# A nanobody against a TNase-like domain protein

The starting design is a nanobody that lies across the strands of a TNase-like domain-containing protein from Actinomycetota, touching them with its CDR loops and framework.

Target: MSRPYRRNSHKTVQRLFLLVLVVGGASFSGWWLGEQSSTSTQKWRVTAVIDGDTIEVVRRSQHDIVRLLGVDTPETHHPTKPVGCFGPEASAFSTHYLLGQSVDLEDDVEHRDIYGRRLAYVFLGGRLFNDVLLRHGLARLLVIAPNRAHGRDFLDSELLARHQKRGLWAKCGDE

Starting nanobody: EVQLVESGGGVVQPGGSLRLSCVASRIISSDNDMAWYRQTPGNQRDWLATINGGGVTAYADSVKGRFTVSRDNAKNTVYLQMNSLRPEDTALYYCRDPKNGYWGQGTLVTVSS

Numbering is sequential along each chain, not by an antibody scheme. Every structure and effect here comes from computation, not measurement.

The binder's CDR1 rests on target Ala48 and His77, and its CDR2 on target Thr47, Thr95 and Leu99. CDR3 reaches target Ile50 and Glu56, while the framework meets target Arg45, Ser61 and His63. Each round mutates the best nanobody so far, called the template, and is judged against it.

## CDR1 and CDR2

Round 1. Is aspartate 33 to tyrosine, with valine 56 to leucine, affinity-enhancing, affinity-reducing or neutral?

Prediction: Strongly affinity-reducing. In the template, CDR1's Asp33 lies against target Ala48 and hydrogen-bonds to the target's Val49 backbone, while CDR2's Val56 rests on target Thr95. The variant has no reliable pose, and either larger side chain might crowd the surface.

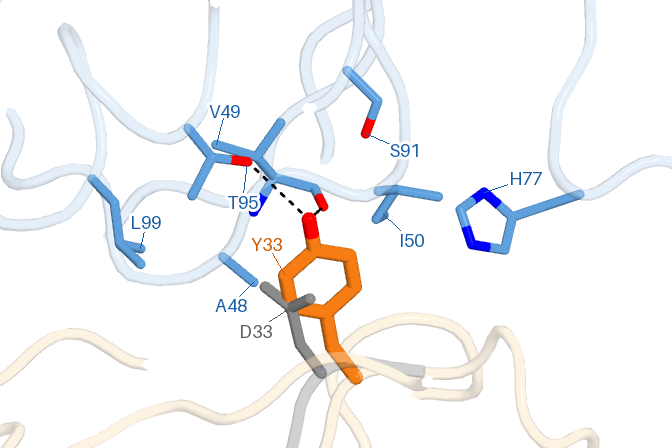
Aspartate 33 to tyrosine near target Ala48 and Val49, with the old side chain gray, the new one orange and target residues blue. In every panel, a dashed line is a polar contact in that particular model; a bond that most other predictions lack is treated as absent in the text.

Round 2. Does alanine 58 to proline rate as positive, negative or null for affinity?

Prediction: Negative, most likely. CDR2's Ala58 sits against target Leu99, and with proline the complex becomes uncertain. Proline lacks a backbone NH and may distort this strand of the binder.

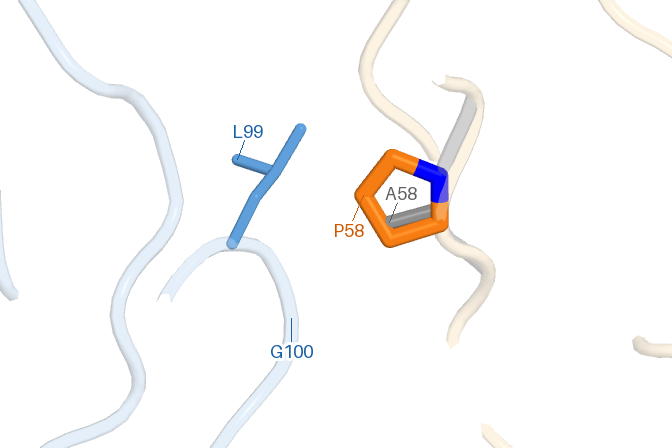
Alanine 58 to proline, overlaid on the template's pose beside target Leu99 and Gly100.

Round 3. Does asparagine 52 to serine hurt binding?

Prediction: No, it helps greatly, and this becomes the template. CDR2's Asn52 only grazes target Thr95, and serine grazes target Thr95 and Leu99. So small a change in contacts does not explain the gain.

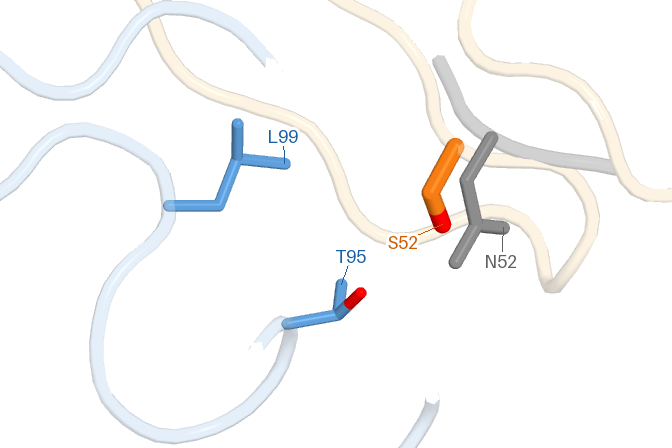
Asparagine 52 to serine beside target Thr95 and Leu99.

Round 4. Would asparagine 32 to leucine, with alanine 58 to isoleucine, be a gain or a loss for binding?

Prediction: A large loss. CDR1's Asn32 only brushes target His77, whereas Ala58 is already snug against target Leu99. No dependable pose emerges. Isoleucine may be too bulky, though the leucine could also be responsible.

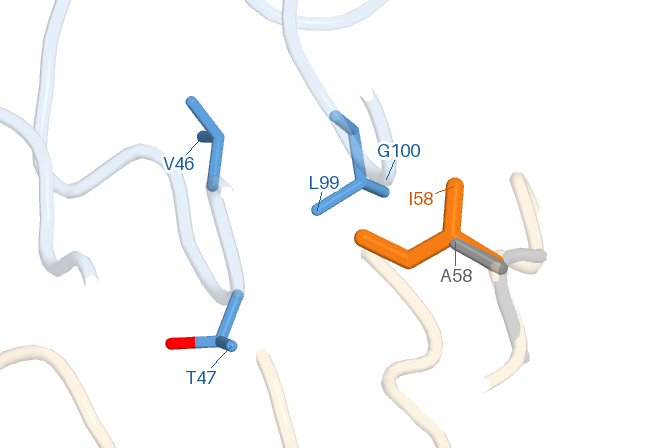
Alanine 58 to isoleucine, overlaid on the template's pose near target Thr47 and Leu99.

## The target's strands and His77

Round 5. How does threonine 50 to tyrosine, with arginine 96 to lysine, affect binding strength?

Prediction: It falls sharply, and the pose is unresolved. CDR2's Thr50 hydrogen-bonds to the target's Thr47 backbone and nestles against target Thr47 and Leu99, a place probably too tight for a ring. CDR3's Arg96 forms a salt bridge with target Glu56, which the shorter lysine may reach less well.

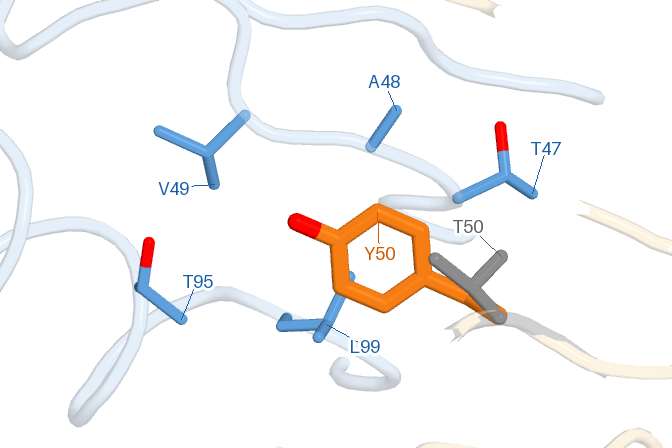
Threonine 50 to tyrosine, overlaid on the template's pose near target Thr47 and Leu99.

Round 6. How would you classify isoleucine 28 to threonine, with aspartate 33 to proline?

Prediction: Affinity-enhancing, and both mutations enter the template. CDR1 position 28 has no lasting target contact either way. Pro33 gives up the hydrogen bond to target Val49 but still lies on target Ala48. A rigid, uncharged ring may suit this nonpolar spot, though neither mutation is tested alone.

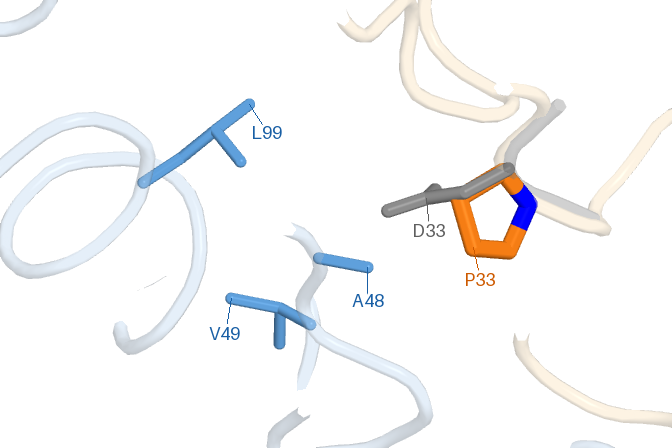
Aspartate 33 to proline beside target Ala48 and Val49.

Round 7. Is threonine 57 to asparagine, with lysine 99 to leucine, positive, negative or null for affinity?

Prediction: Most likely very negative, with no trustworthy pose. CDR2's Thr57 merely skims target Leu99. CDR3's Lys99 lies along target Ile50 and His77 and hydrogen-bonds to the latter's backbone. Leucine's side chain cannot make that bond, so it is the likelier cause.

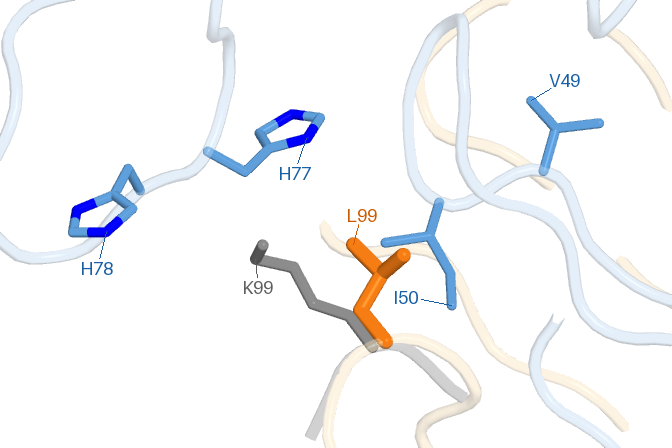
Lysine 99 to leucine, overlaid on the template's pose near target Ile50 and His77.

## Around target Thr95 and Leu99

Round 8. Does serine 52 to lysine, with tyrosine 59 to threonine, hurt binding?

Prediction: Yes, it hurts. Where serine only grazed target Thr95, Lys52 presses on target Val49 and Thr95 and hydrogen-bonds to the target backbone at Val49 and Ile50. CDR2 position 59 loses its faint touch on target Arg45. The added contacts may not repay the cost of confining a charged, flexible chain, or the tyrosine may matter more than it appears to.

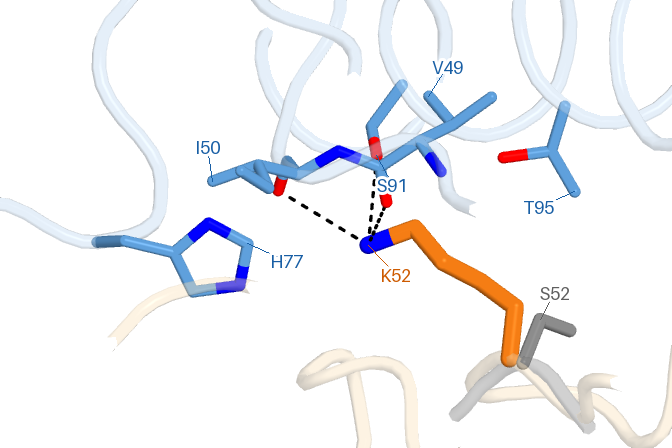
Serine 52 to lysine near target Val49, Ile50 and Thr95.

Round 9. Is threonine 50 to glycine, with tyrosine 59 to lysine, a gain or a loss?

Prediction: A large loss. Gly50 drops the hydrogen bond to target Thr47 and hardly reaches that residue or target Leu99, probably leaving a gap. Lys59 makes no stable contact where tyrosine skimmed target Arg45. As in round 8, binder Pro33 picks up target Ile50 and binder Pro98 picks up target Glu56, without making up the difference.

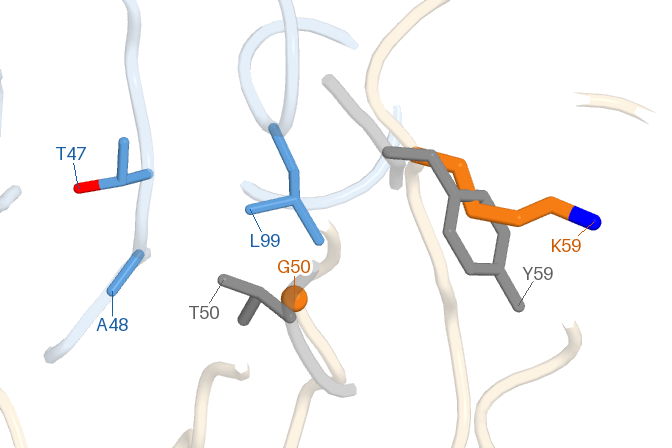
Threonine 50 to glycine and tyrosine 59 to lysine, with target Thr47, Ala48 and Leu99.

Round 10. What does alanine 58 to threonine, with arginine 96 to lysine, do to binding strength?

Prediction: It drops steeply, and the binder cannot be placed with confidence. The pair alters both the close fit on target Leu99 and the salt bridge to target Glu56. Lys96 also appears in round 5's loss, but never by itself.

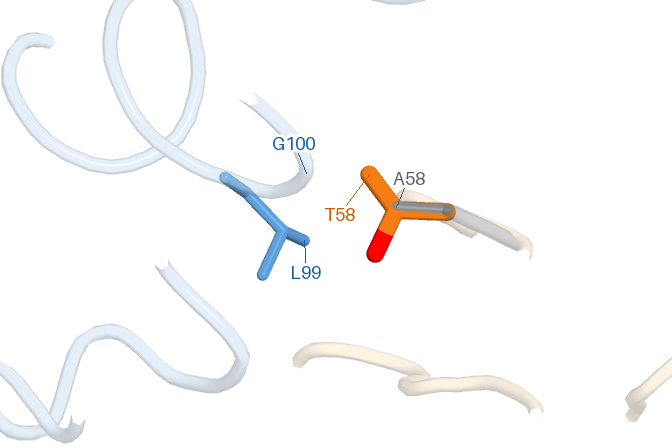
Alanine 58 to threonine, overlaid on the template's pose beside target Leu99 and Gly100.

Round 11. Does alanine 58 to valine, with tyrosine 59 to asparagine, enhance affinity, reduce it or leave it alone?

Prediction: It reduces affinity. Val58 keeps alanine's contact with target Leu99, while Asn59 loses the light touch on target Arg45. Every replacement at 58 is larger than alanine and belongs to a poorer variant, suggesting limited room, but losing Tyr59 could also account for this result.

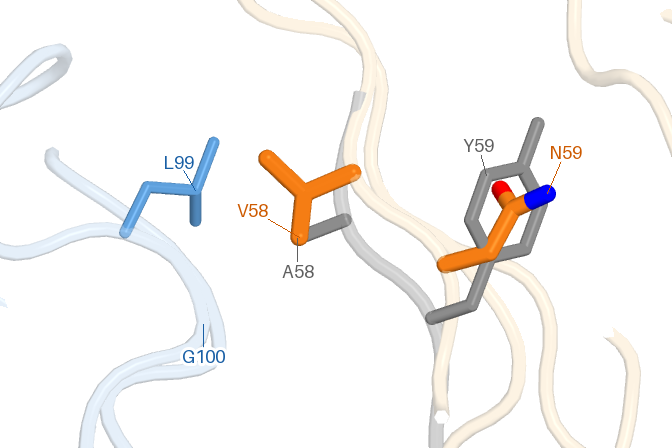
Alanine 58 to valine and tyrosine 59 to asparagine, with target Leu99 and Gly100.

Round 12. How does asparagine 32 to alanine, with serine 52 to threonine, rate for affinity?

Prediction: Negative, most likely. Ala32 brushes target His77 as asparagine does, and Thr52 adds only a glancing touch on target Leu99 to the one on target Thr95. The contacts leave the loss unexplained.

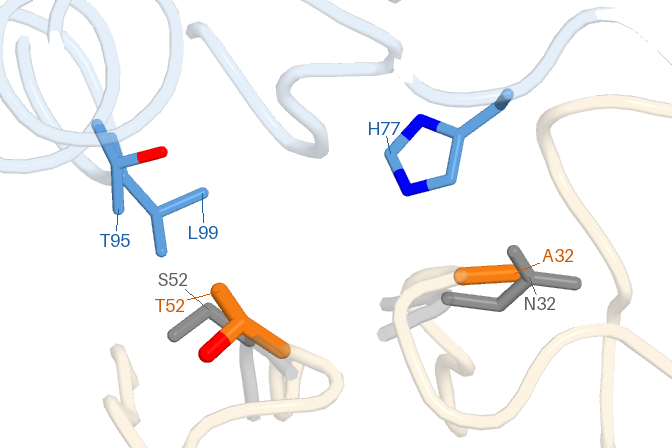
Serine 52 to threonine and asparagine 32 to alanine, with target His77, Thr95 and Leu99.

## Around target Ala48

Round 13. Does proline 33 to aspartate, with lysine 99 to tyrosine, hurt binding?

Prediction: Yes, severely, leaving no credible pose. Aspartate returns a charge to the spot facing target Ala48, and tyrosine replaces the flexible chain that reaches target Ile50 and His77. The starting design holds its pose with Asp33, so suspicion leans toward Tyr99.

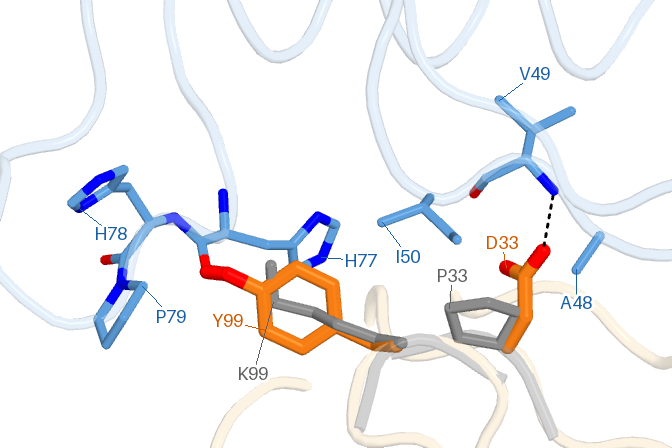
Lysine 99 to tyrosine and proline 33 to aspartate, near target Ala48, Ile50 and His77.

Round 14. Would binding gain or lose from aspartate 31 to isoleucine, with proline 98 to valine?

Prediction: It loses. CDR1 position 31 stays on target His77, and CDR3's Val98 extends proline's contact with target Ala48 to target Ile50 and Glu56. New hydrogen bonds reach target Arg45 and Ser61, but binder Pro33 leaves target Ala48, binder Tyr37 leaves target His63, and binder Lys99 loses its bond to target His77. The binder seems to shift into a poorer fit.

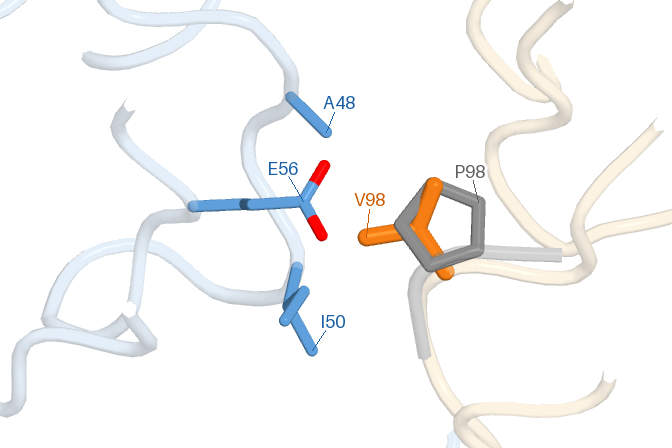
Proline 98 to valine beside target Ala48, Ile50 and Glu56.

Round 15. What is the impact of threonine 50 to glutamine, with valine 56 to aspartate, on binding strength?

Prediction: It decreases greatly, and no convincing pose remains. Glutamine may be too long to copy threonine's bond to the target's Thr47 backbone, and aspartate puts a charge where valine makes a nonpolar contact with target Thr95.

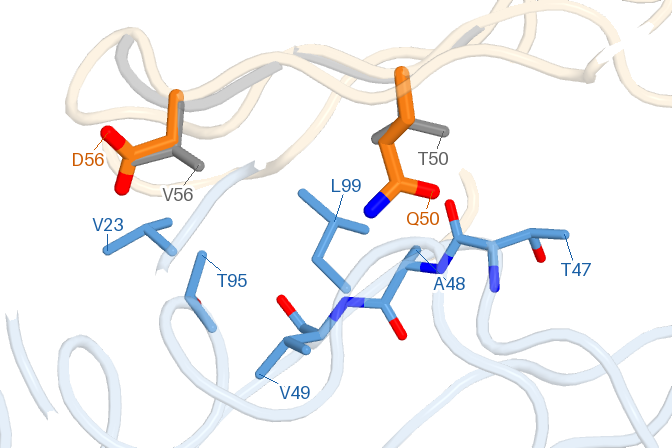
Threonine 50 to glutamine and valine 56 to aspartate, overlaid on the template's pose near target Thr47, Thr95 and Leu99.

Round 16. Is asparagine 32 to tyrosine, with proline 33 to glycine, enhancing, reducing or neutral for affinity?

Prediction: Strongly reducing. Tyr32 sits more fully on target His77 than asparagine does, but Gly33 loses hold of target Ala48. Glycine may also loosen a loop that proline keeps rigid.

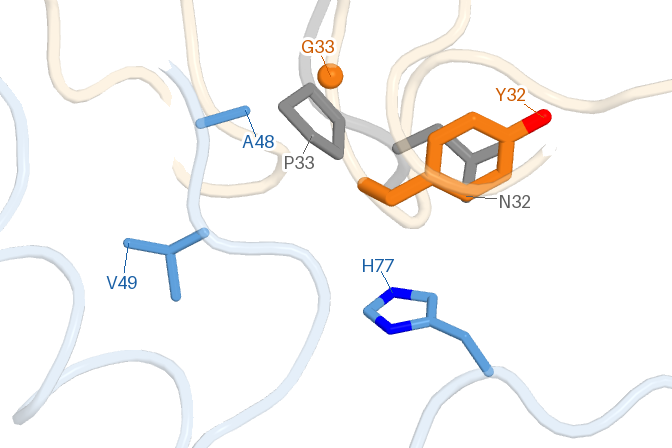
Asparagine 32 to tyrosine and proline 33 to glycine, near target Ala48, Val49 and His77.

## CDR2 and CDR3

Round 17. Is serine 52 to asparagine, with glycine 101 to glutamine, positive, negative or null for affinity?

Prediction: Positive, most likely, and both join the template. Unlike serine, Asn52 hydrogen-bonds to target Thr95 and the target's Val49 backbone, and fits against both and target Leu99. CDR3's Gln101 reaches target Ile65, which glycine does not. Binder Tyr37 also gains a hydrogen bond to target His63, and binder Pro98 meets target Glu56. Asparagine is the poorer residue in round 3, so either its changed surroundings now suit it or Gln101 supplies the gain.

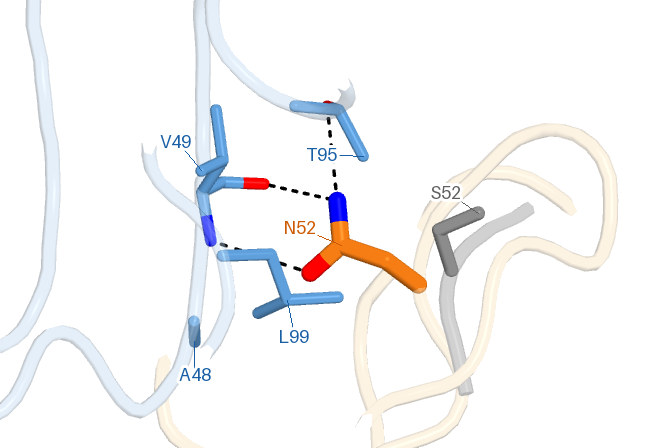
Serine 52 to asparagine among target Ala48, Val49, Thr95 and Leu99.

Round 18. Does proline 98 to threonine hurt binding?

Prediction: Yes, it hurts. Thr98 touches target Ala48 and Glu56 just as proline does, yet binder Tyr37 loses its hydrogen bond to target His63 and binder Gln101 leaves target Ile65. Proline probably holds CDR3 in a useful shape, which also fits round 14.

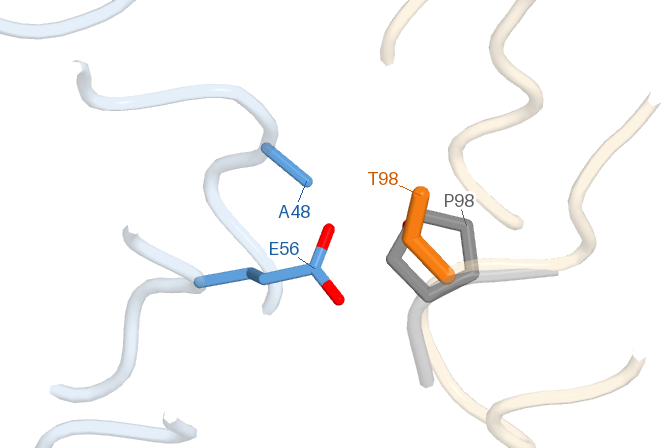
Proline 98 to threonine beside target Ala48 and Glu56.

## What the target wants

The best design comes from round 17. It differs from the start by Thr28, Pro33 and Gln101, and is predicted to bind far better, with a confidently modelled interface.

Final nanobody: EVQLVESGGGVVQPGGSLRLSCVASRITSSDNPMAWYRQTPGNQRDWLATINGGGVTAYADSVKGRFTVSRDNAKNTVYLQMNSLRPEDTALYYCRDPKNQYWGQGTLVTVSS

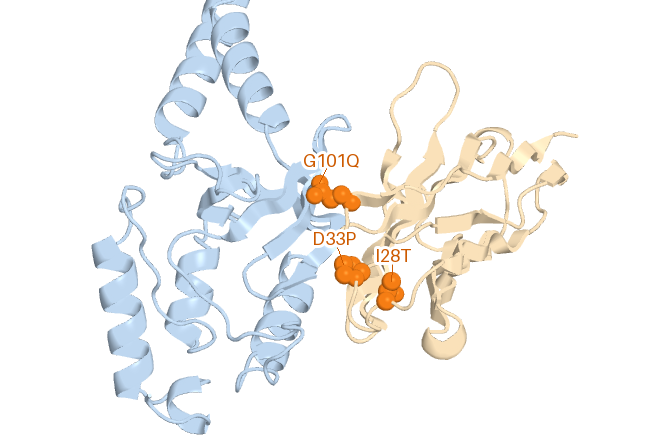
The final complex, with the target pale blue, the binder pale orange and side chains that differ from the start as orange spheres.

The predictions favor compact CDR2 side chains: Thr50 bonding to the target's Thr47 backbone, Ala58 against target Leu99 and Val56 on target Thr95. They favor rigid prolines at binder positions 33 and 98 over target Ala48, and long, basic side chains in Arg96, paired with target Glu56, and Lys99, lying on target Ile50. Position 52 does best with serine or asparagine, depending on context, and the latter comes with Gln101 on target Ile65. The framework's Tyr37, Gln44, Trp47 and Trp103 cover target Arg45, Thr47, Ser61 and His63, but are never varied.

The predictions discourage extra bulk at binder positions 50 and 58, glycine at 33 or 50, and replacing Asn32, Tyr59, Arg96, Pro98 or Lys99. Most of this evidence comes from paired mutations, so it is firmest for Ala58 and Pro98, where a lone change lowers predicted affinity.